# Designing a minibinder for a stress-response A/B barrel protein

The binder covers an arginine-rich patch of its target, a mostly helical surface bordered by a strand and loops. The target is a stress-response A/B barrel domain-containing protein from Pseudomonadota, and the binder is a helical miniprotein of 93 residues. Every structure here is predicted, and every statement about binding is inferred from those models without any measurement.

Target sequence: MIRHIVFFTAQRREDVETIRLSLSRLGDIPHSLAFEVVANAKVDPLGNDIDVVVYGEFADEAALAAYKAHPIYDETTRRVRPLRELRYSADFRSTLR

Starting binder: QKEKIYNVLEKLAASGKEGAAELLLDLADKIQDENSDLAGTSDYEIFIDSLYAVSRAAKKGKPASKKDLERVANSPIFQAKPDEYLAILESLQ

This is the structural model for those sequences.
């Protein structure tokens, strides 16, 4: 199982919710086992600048690739790119499940 | 011709000219419309992301990174229609 995490920052603070709502459309793509998009609660006092977190669980690399190839993914990324500043991503295999 | 595109992009980003960022965003939309079949592929995503980074630098009136400028100017996508894209970039005279 692959855990897919993407961190976003907004160019403008007023766009954070628009970014979150736009990215939430990614949950309509059928290839994930679990999926959510949430605002960073910003509880940690150290360098906590991330605005929006995308979290997905995928059975394998093929499922993740199919997710990224979906038309909703392209539509969503085109909407978000003009609003976001930074994008960081990580993919890892979890031993928890 | 790659060098000319690089220099035009570099000047456009650093210029502080009104409309520079919008021109780059409009160009990015055009390229995405023309190349929708490449969406999600590694080289395309790197190129388009670098073009948006140049637009963000233009919005701030700051120099774009050399890496982003090179990724855009040297891209096969950009080099497929170099005269057309160059004419668009130079239209803000």
């Amino acid at each position: 199982m692959i855990r897919h995490i993407v961190f976003f920052t907004a160019q403008r603070r007023e766009d954070v919710e628009t970014i979150r709502l736009s990215l939430s459309r990614l949950g309509d793509i059928p290839h994930s086992l679990a999926f959510e998009v949430v605002a960073n609660a910003k509880v940690d006092p150290l360098g906590n600048d991330i605005d929006v977190v995308v979290y997905g669980e995928f059975a394998d690399e093929a499922a993740l690739a199919a997710y990224k190839a979906h038309p909703i993914y392209d539509e969503t990324t085109r909407r978000v790119r003009p609003l976001r500043e930074l994008r960081y991503s990580a993919d890892f295999r979890s031993t928890l499940r | 011709q790659k060098e000319k595109i690089y220099n035009v992009l570099e000047k456009l980003a650093a210029s502080g000219k009104e409309g520079a960022a919008e021109l780059l965003l409009d160009l990015a939309d055009k390229i995405q419309d023309e190349n929708s079949d490449l969406a999600g592929t590694s080289d395309y995503e790197i190129f388009i992301d670098s073009l948006y980074a140049v637009s963000r630098a233009a919005k701030k009136g700051k120099p774009a990174s050399k890496k982003d400028l090179e990724r855009v100017a040297n891209s096969p996508i950009f080099q497929a229609k170099p005269d057309e894209y160059l004419a668009i970039l130079e239209s803000l005279q």

In the starting model, binder helix 2 meets target Arg78, with Asp29 and Asp33 forming salt bridges to it and Gln32 resting against it. In the following loop, binder Ala39 lies against target Asp74. Along binder helix 3, Glu45, Asp49 and Lys60 pair with target Arg81, Arg84 and Glu85, respectively. Binder Tyr52 covers target Arg81 and Pro82, and binder Arg56 lies along target Gln11 and Glu85, close to the like charge of target Arg84.

Each candidate is made from the current lead, the best design so far, and compared with it. All mutations are in the binder, and the starting design is the first lead.

## 1. Leu25 to Tyr

What happens when Leu25, in helix 2, becomes a larger, aromatic Tyr?

Result: Predicted binding is weaker. Leu25 only grazes target Pro82, and with Tyr the binder can no longer be placed reliably on the target. The rigid ring and its hydroxyl may fit poorly in a space that suits leucine.

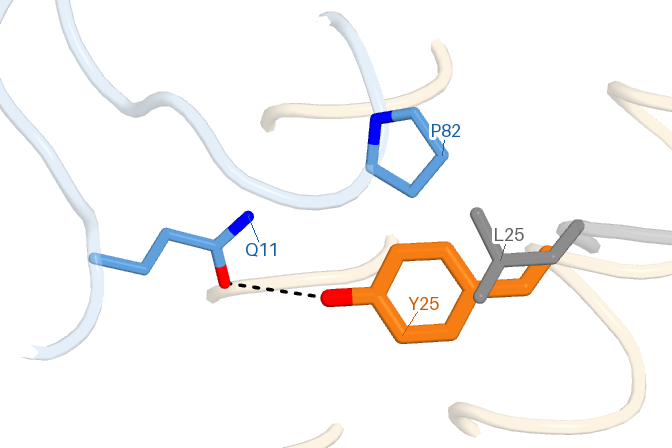
Leu25 to Tyr, with the old side chain in gray, the new one in orange, and target Gln11 and Pro82 in blue. In every panel, a dashed line is a polar contact in that particular model; the text follows the consensus of the predictions, so the two can differ.

## 2. Leu12 to Ala

Does it matter if Leu12, in helix 1, is trimmed to Ala?

Result: The mutation is expected to hurt. Leu12 has no lasting contact with the target, yet the variant's docking is uncertain. Contacts do not explain this, though leucine may support the binder's own fold in a way that alanine cannot.

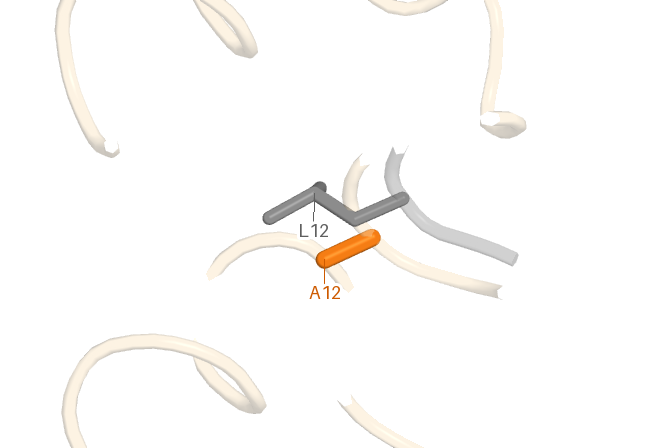
Leu12 to Ala, overlaid on the lead's pose, with no target residue near enough to draw.

## 3. Asp49 to Trp

How does the complex respond when Asp49, in helix 3, changes to Trp?

Result: Predicted affinity falls sharply. Asp49 forms a salt bridge with target Arg84, and the variant has no dependable binding arrangement. Tryptophan removes the negative charge and adds considerable bulk, either of which could be responsible.

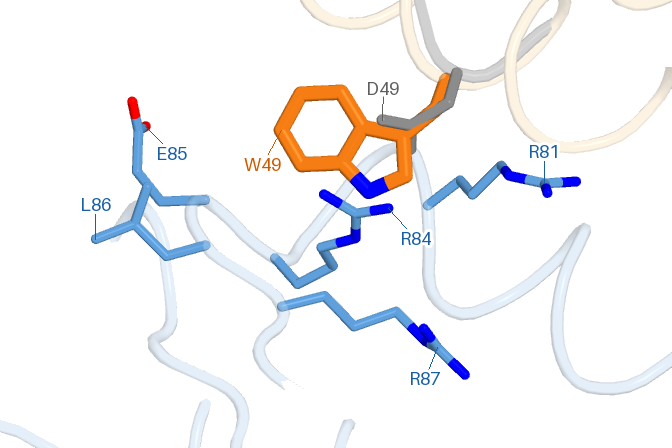
Asp49 to Trp, overlaid on the lead's pose, with target Arg81, Arg84, Glu85, Leu86 and Arg87.

## 4. Gln32 to Glu and Asp49 to Asn

What follows from changing Gln32 to Glu in helix 2 and Asp49 to Asn in helix 3?

Result: The pair is predicted to destabilize the complex greatly. In the current lead, Gln32 touches target Arg78 and Asp49 pairs with target Arg84, but the variant's placement is too uncertain to assign contacts. Net charge is unchanged, which suggests that the location of a charge matters. This candidate alone cannot show which mutation does the damage.

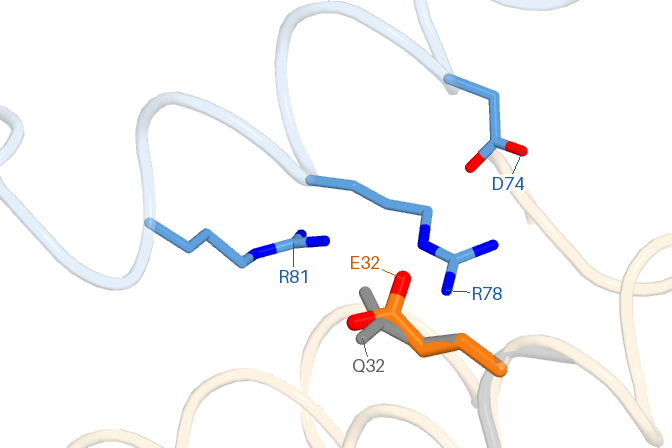
Gln32 to Glu, overlaid on the lead's pose, with target Asp74, Arg78 and Arg81.

## 5. Arg56 to Ser

What is the effect of shortening Arg56, in helix 3, to Ser?

Result: Predicted affinity falls. Arg56 lies against target Gln11 and Glu85, and the serine variant finds no well-defined position. Serine removes the positive charge near target Arg84, but any relief seems to be outweighed by losing arginine's reach and contacts.

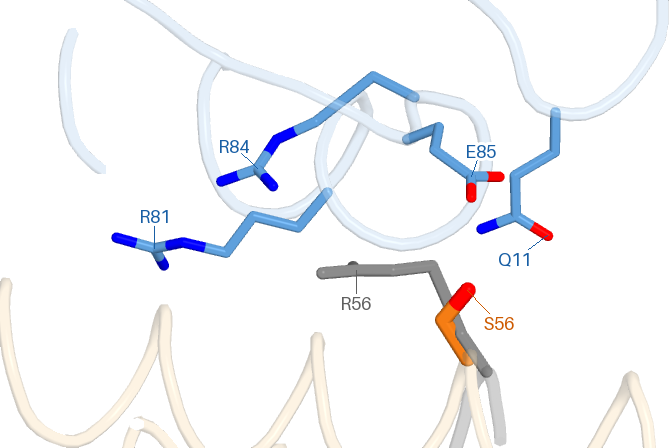
Arg56 to Ser, with target Gln11, Arg81, Arg84 and Glu85.

## 6. Tyr52 to Asp

How does the binder fare when Tyr52, in helix 3, becomes an acidic Asp?

Result: Predicted binding weakens. The tyrosine ring rests on target Arg81 and Pro82, whereas the Asp variant cannot be docked with confidence. An acid might complement the nearby arginines, but it apparently cannot replace the broad packing surface of the ring.

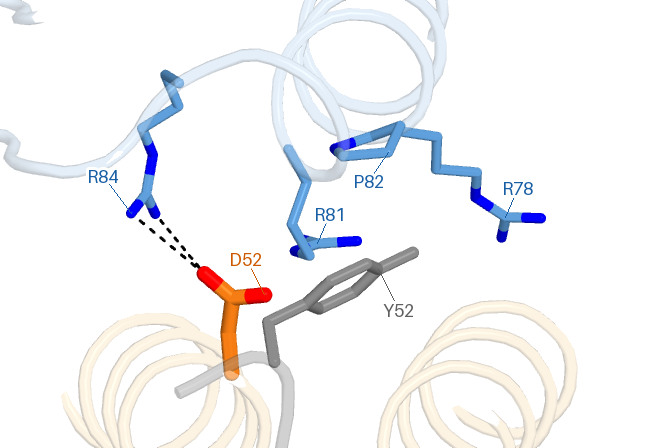
Tyr52 to Asp, with target Arg78, Arg81, Pro82 and Arg84.

## 7. Glu45 to Ile

What does changing Glu45, in helix 3, to a hydrophobic Ile do?

Result: It is expected to hurt badly. Glu45 makes a salt bridge with target Arg81, and the variant yields no trustworthy model of the complex. Isoleucine cannot pair with a charge, so the missing salt bridge is a likely cause.

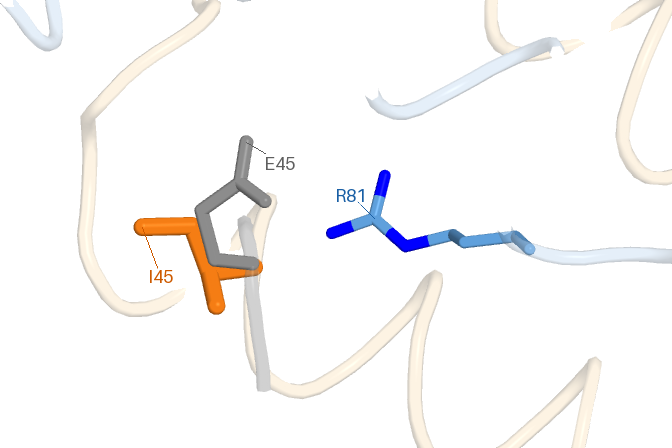
Glu45 to Ile, overlaid on the lead's pose, with target Arg81.

## 8. Asp49 to Gln and Arg56 to Trp

What if helix 3 carries both Asp49 to Gln and Arg56 to Trp?

Result: Predicted binding is far weaker. The original Asp49 pairs with target Arg84 and Arg56 meets target Gln11 and Glu85, while their replacements cannot be located reliably at the interface. The effects are not separable, although every candidate so far that removes the charge at position 49 does very poorly.

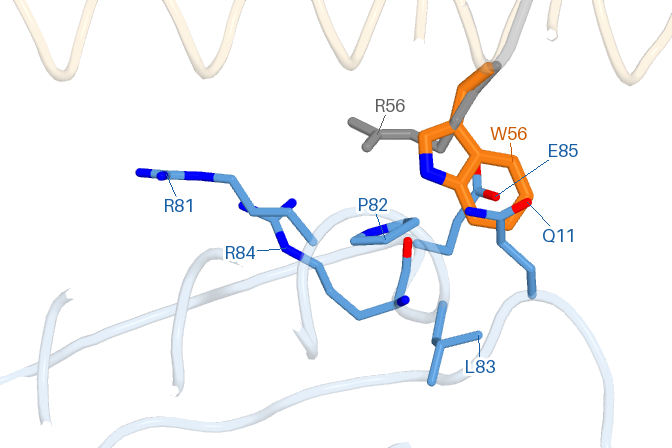
Arg56 to Trp, overlaid on the lead's pose, with target Gln11 and Arg81 through Glu85.

## 9. Lys59 to Gln

What comes of changing Lys59, in helix 3, to a neutral Gln?

Result: Predicted affinity is about the same. Lys59 only brushes target Gln11, and Gln59 makes no consistent contact, so the charge appears to contribute little here. The starting design remains the current lead.

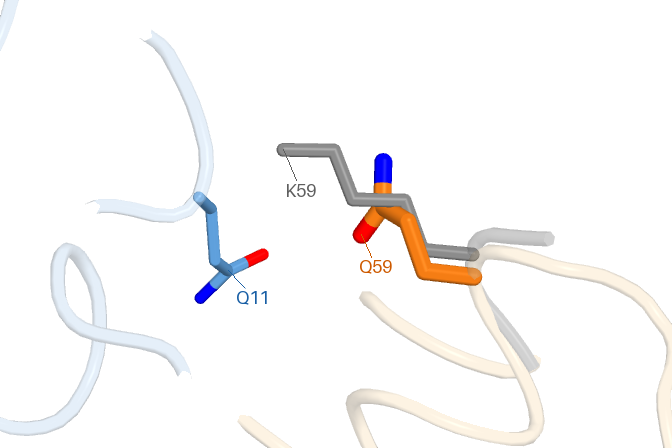
Lys59 to Gln, with target Gln11.

## 10. Gln32 to Glu

How does Gln32 to Glu, in helix 2, perform alone?

Result: Predicted affinity rises sharply, and this candidate becomes the current lead. Like glutamine, Glu32 lies against target Arg78, but it also forms salt bridges with target Arg78 and Arg81. The gain probably comes from adding a complementary charge with almost no change in shape. It also points to Asp49 to Asn as the harmful mutation in candidate 4.

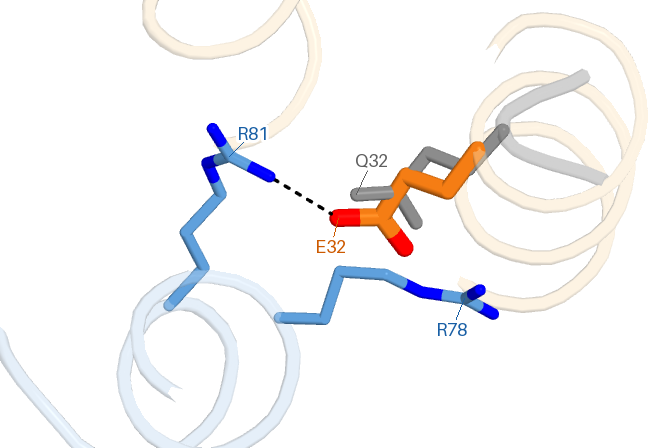
Gln32 to Glu, with target Arg78 and Arg81.

## 11. Glu18 to Pro

What happens when Glu18, in a binder loop, is replaced by Pro?

Result: Predicted binding is essentially unchanged, and the mutation is not kept. Neither residue engages the target steadily. Proline restricts the backbone, which this loop seems to accept without benefit or cost.

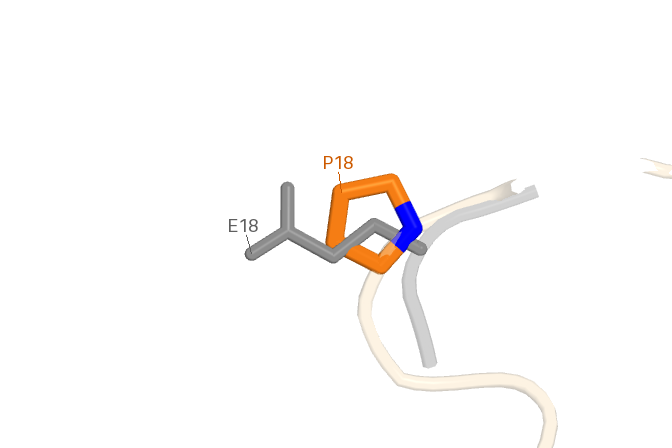
Glu18 to Pro, with no target residue close enough to appear.

## 12. Lys59 to Arg

What is the effect of changing Lys59, in helix 3, to Arg?

Result: Predicted affinity drops steeply. Arginine skims target Gln11 just as lysine does, and binder Asp49 even gains a salt bridge with target Arg81. These contacts do not account for the drop, but the result shows that preserving charge does not guarantee a similar prediction.

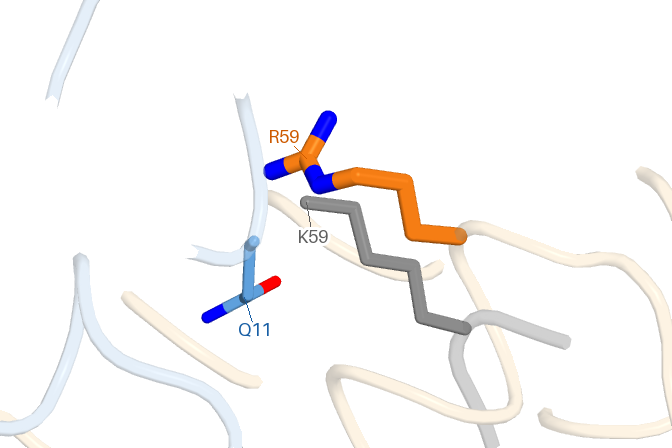
Lys59 to Arg, with target Gln11.

## 13. Glu32 to Asp and Glu45 to Leu

How do Glu32 to Asp in helix 2 and Glu45 to Leu in helix 3 act together?

Result: They are predicted to destabilize the complex severely. In the current lead, both glutamates pair with target Arg81, and Glu32 also with target Arg78. The variant has no settled binding mode. Aspartate has less reach and leucine has no charge, so either could contribute, though candidate 7 suggests that losing Glu45 may be enough.

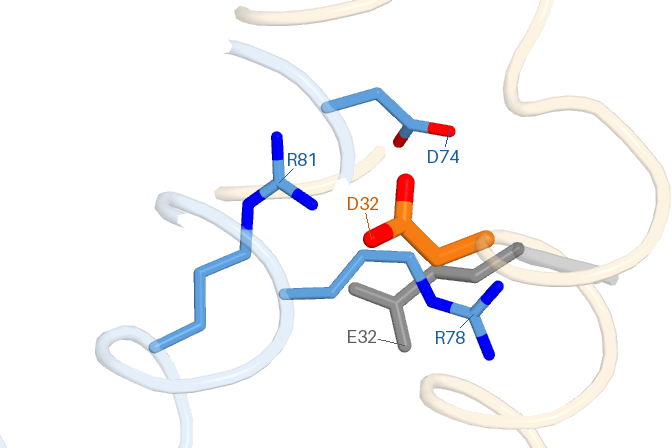
Glu32 to Asp, overlaid on the lead's pose, with target Asp74, Arg78 and Arg81.

## 14. Ile48 to Leu and Ser91 to Lys

What follows from Ile48 to Leu in helix 3, combined with Ser91 to Lys in the loop near the binder's C-terminus?

Result: Predicted binding is stronger, and both mutations pass into the current lead. Leu48 sits against target Arg81, as Ile48 does, and neither residue at position 91 keeps contact with the target. The contacts offer no clear explanation. Leucine generally suits a helix better than isoleucine, but neither mutation can be credited alone.

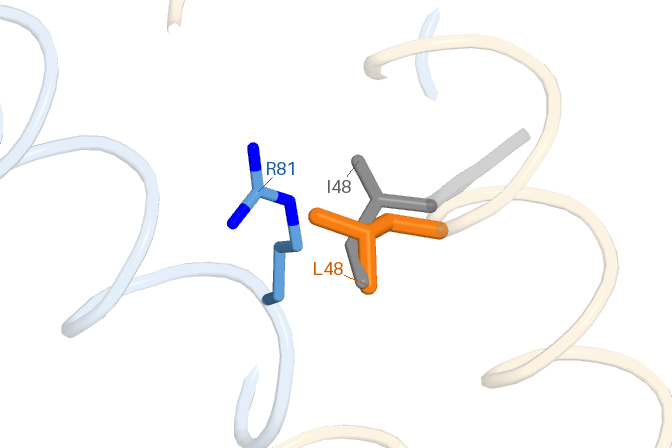
Ile48 to Leu, with target Arg81.

## 15. Ser55 to Trp

How does the complex respond when the small Ser55, in helix 3, becomes Trp?

Result: The mutation is predicted to stabilize the complex and is carried forward. Serine has no regular target contact, whereas Trp55 rests against target Pro82. Binder Arg56 also gains a hydrogen bond to the backbone of target Arg84, and binder Lys59 gains one to target Gln11. Aromatic rings pack well against proline, and this contact may steady the neighboring side chains.

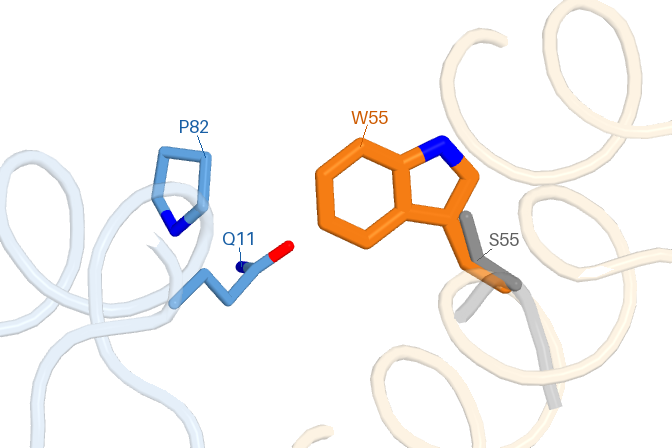
Ser55 to Trp, with target Gln11 and Pro82.

## 16. Tyr52 to Asn

With Trp55 now in helix 3, what does changing nearby Tyr52 to Asn do?

Result: It is expected to hurt a great deal. Tyr52 covers target Arg81 and Pro82, and the Asn variant cannot be positioned convincingly. Since neutral Asn and charged Asp both fare poorly, loss of the ring is the likelier common cause, and Trp55 does not appear to compensate.

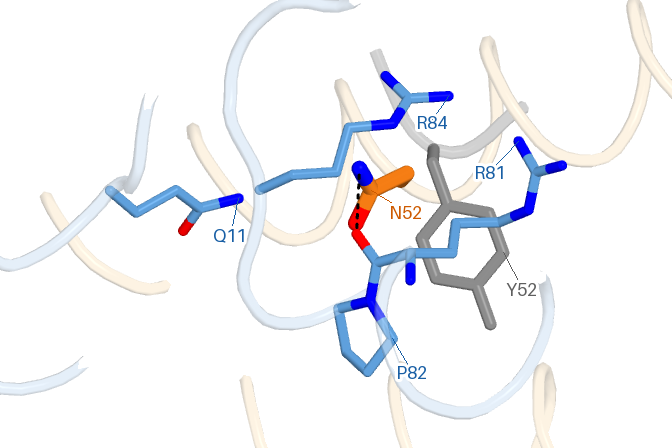
Tyr52 to Asn, with target Gln11, Arg81, Pro82 and Arg84.

## 17. Ala39 to Asn and Tyr44 to Arg

What if the loop residue Ala39 becomes Asn while Tyr44, in helix 3, becomes Arg?

Result: Predicted binding is much weaker. Asn39 keeps alanine's contact with target Asp74 and adds a hydrogen bond to the backbone of target Ala69. Arg44 forms a salt bridge with target Asp74, where tyrosine only lightly touches target Asp74 and Arg81. The added contacts leave the loss unexplained, and it cannot be assigned to either mutation.

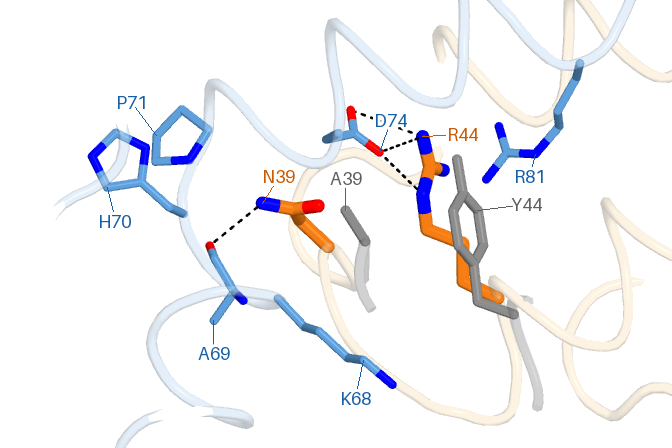
Ala39 to Asn and Tyr44 to Arg, with target residues including Ala69, Asp74 and Arg81.

## 18. Gly40 to Leu

How does the binder fare when Gly40, in the loop before helix 3, becomes Leu?

Result: Predicted affinity falls a long way. Glycine makes glancing contact with target Lys68 and Tyr73. Leucine settles against target Tyr73 and binder Trp55 gains contact with target Gln11, but binder Glu45 loses its salt bridge with target Arg81. The larger residue may shift the interface at the expense of that pairing, a reading consistent with candidate 7.

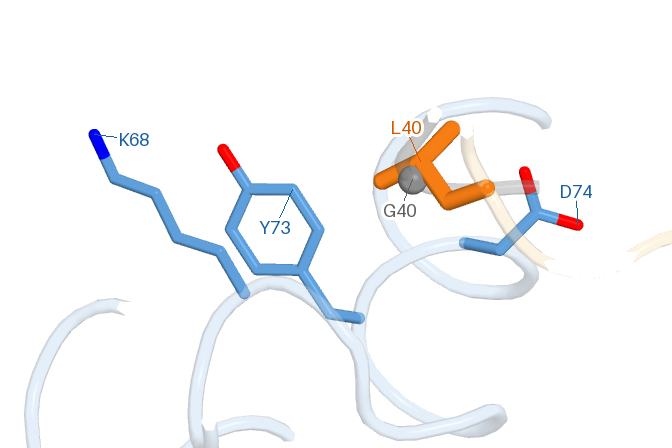
Gly40 to Leu, with the earlier binder overlaid on the new pose beside target Lys68, Tyr73 and Asp74.

## 19. Tyr52 to Pro

What is the effect of changing Tyr52, in helix 3, to Pro?

Result: The mutation is predicted to destabilize the complex greatly. It removes the ring that covers target Arg81 and Pro82, and no reliable docking emerges. Beyond that loss, shared with the Asp and Asn variants, proline may distort the helix that carries much of the interface.

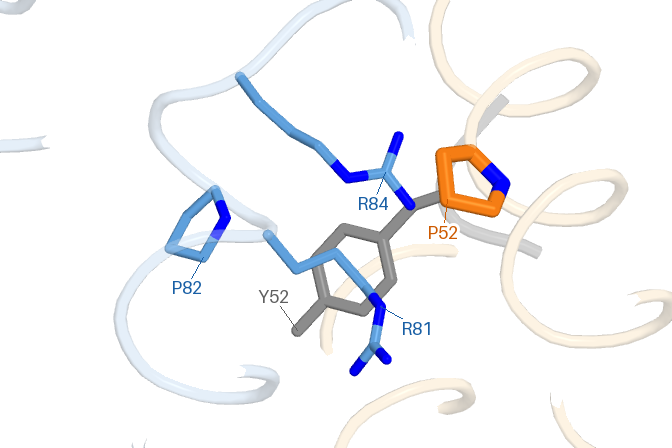
Tyr52 to Pro, with target Arg81, Pro82 and Arg84.

## The final design and the target's preferences

The best design is candidate 15, which combines Gln32 to Glu, Ile48 to Leu, Ser55 to Trp and Ser91 to Lys. Its predicted binding is far stronger than that of the start, and its interface is modelled with confidence.

Final binder: QKEKIYNVLEKLAASGKEGAAELLLDLADKIEDENSDLAGTSDYEIFLDSLYAVWRAAKKGKPASKKDLERVANSPIFQAKPDEYLAILEKLQ

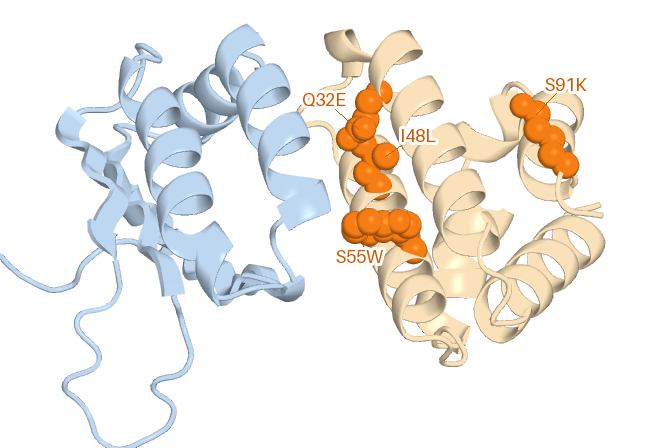
The whole final complex, with the target in pale blue, the binder in pale orange, and side chains that differ from the start as orange spheres.

The predictions favor acidic side chains placed to meet the target's arginines. Binder Glu32 reaches target Arg78 and Arg81, while binder Asp33, Glu45 and Asp49 pair with target Arg78, Arg81 and Arg84, respectively. They also favor aromatic rings at binder positions 52 and 55, with Tyr against target Arg81 and Pro82 and Trp against target Pro82. Beside them, the aliphatic Leu48 contacts target Arg81, though its benefit is seen only together with Lys91.

Farther along helix 3, the favored design has long basic residues. Binder Arg56 lies along target Gln11 and Glu85 and hydrogen-bonds to the backbone of target Arg84 and Glu85. Binder Lys59 hydrogen-bonds to target Gln11, and binder Lys60 pairs with target Glu85. The roles of Lys60 and Asp33 rest on modelled contacts alone, since neither is varied.

The predictions argue against removing the binder's acids at 45 and 49, losing the ring at 52, shortening Arg56 or Leu12, and placing Tyr at 25 or Arg at 59. They also favor keeping Gly40 and leaving the Ala39 and Tyr44 pair as it is, because the replacements tried there add contacts yet greatly lower predicted affinity.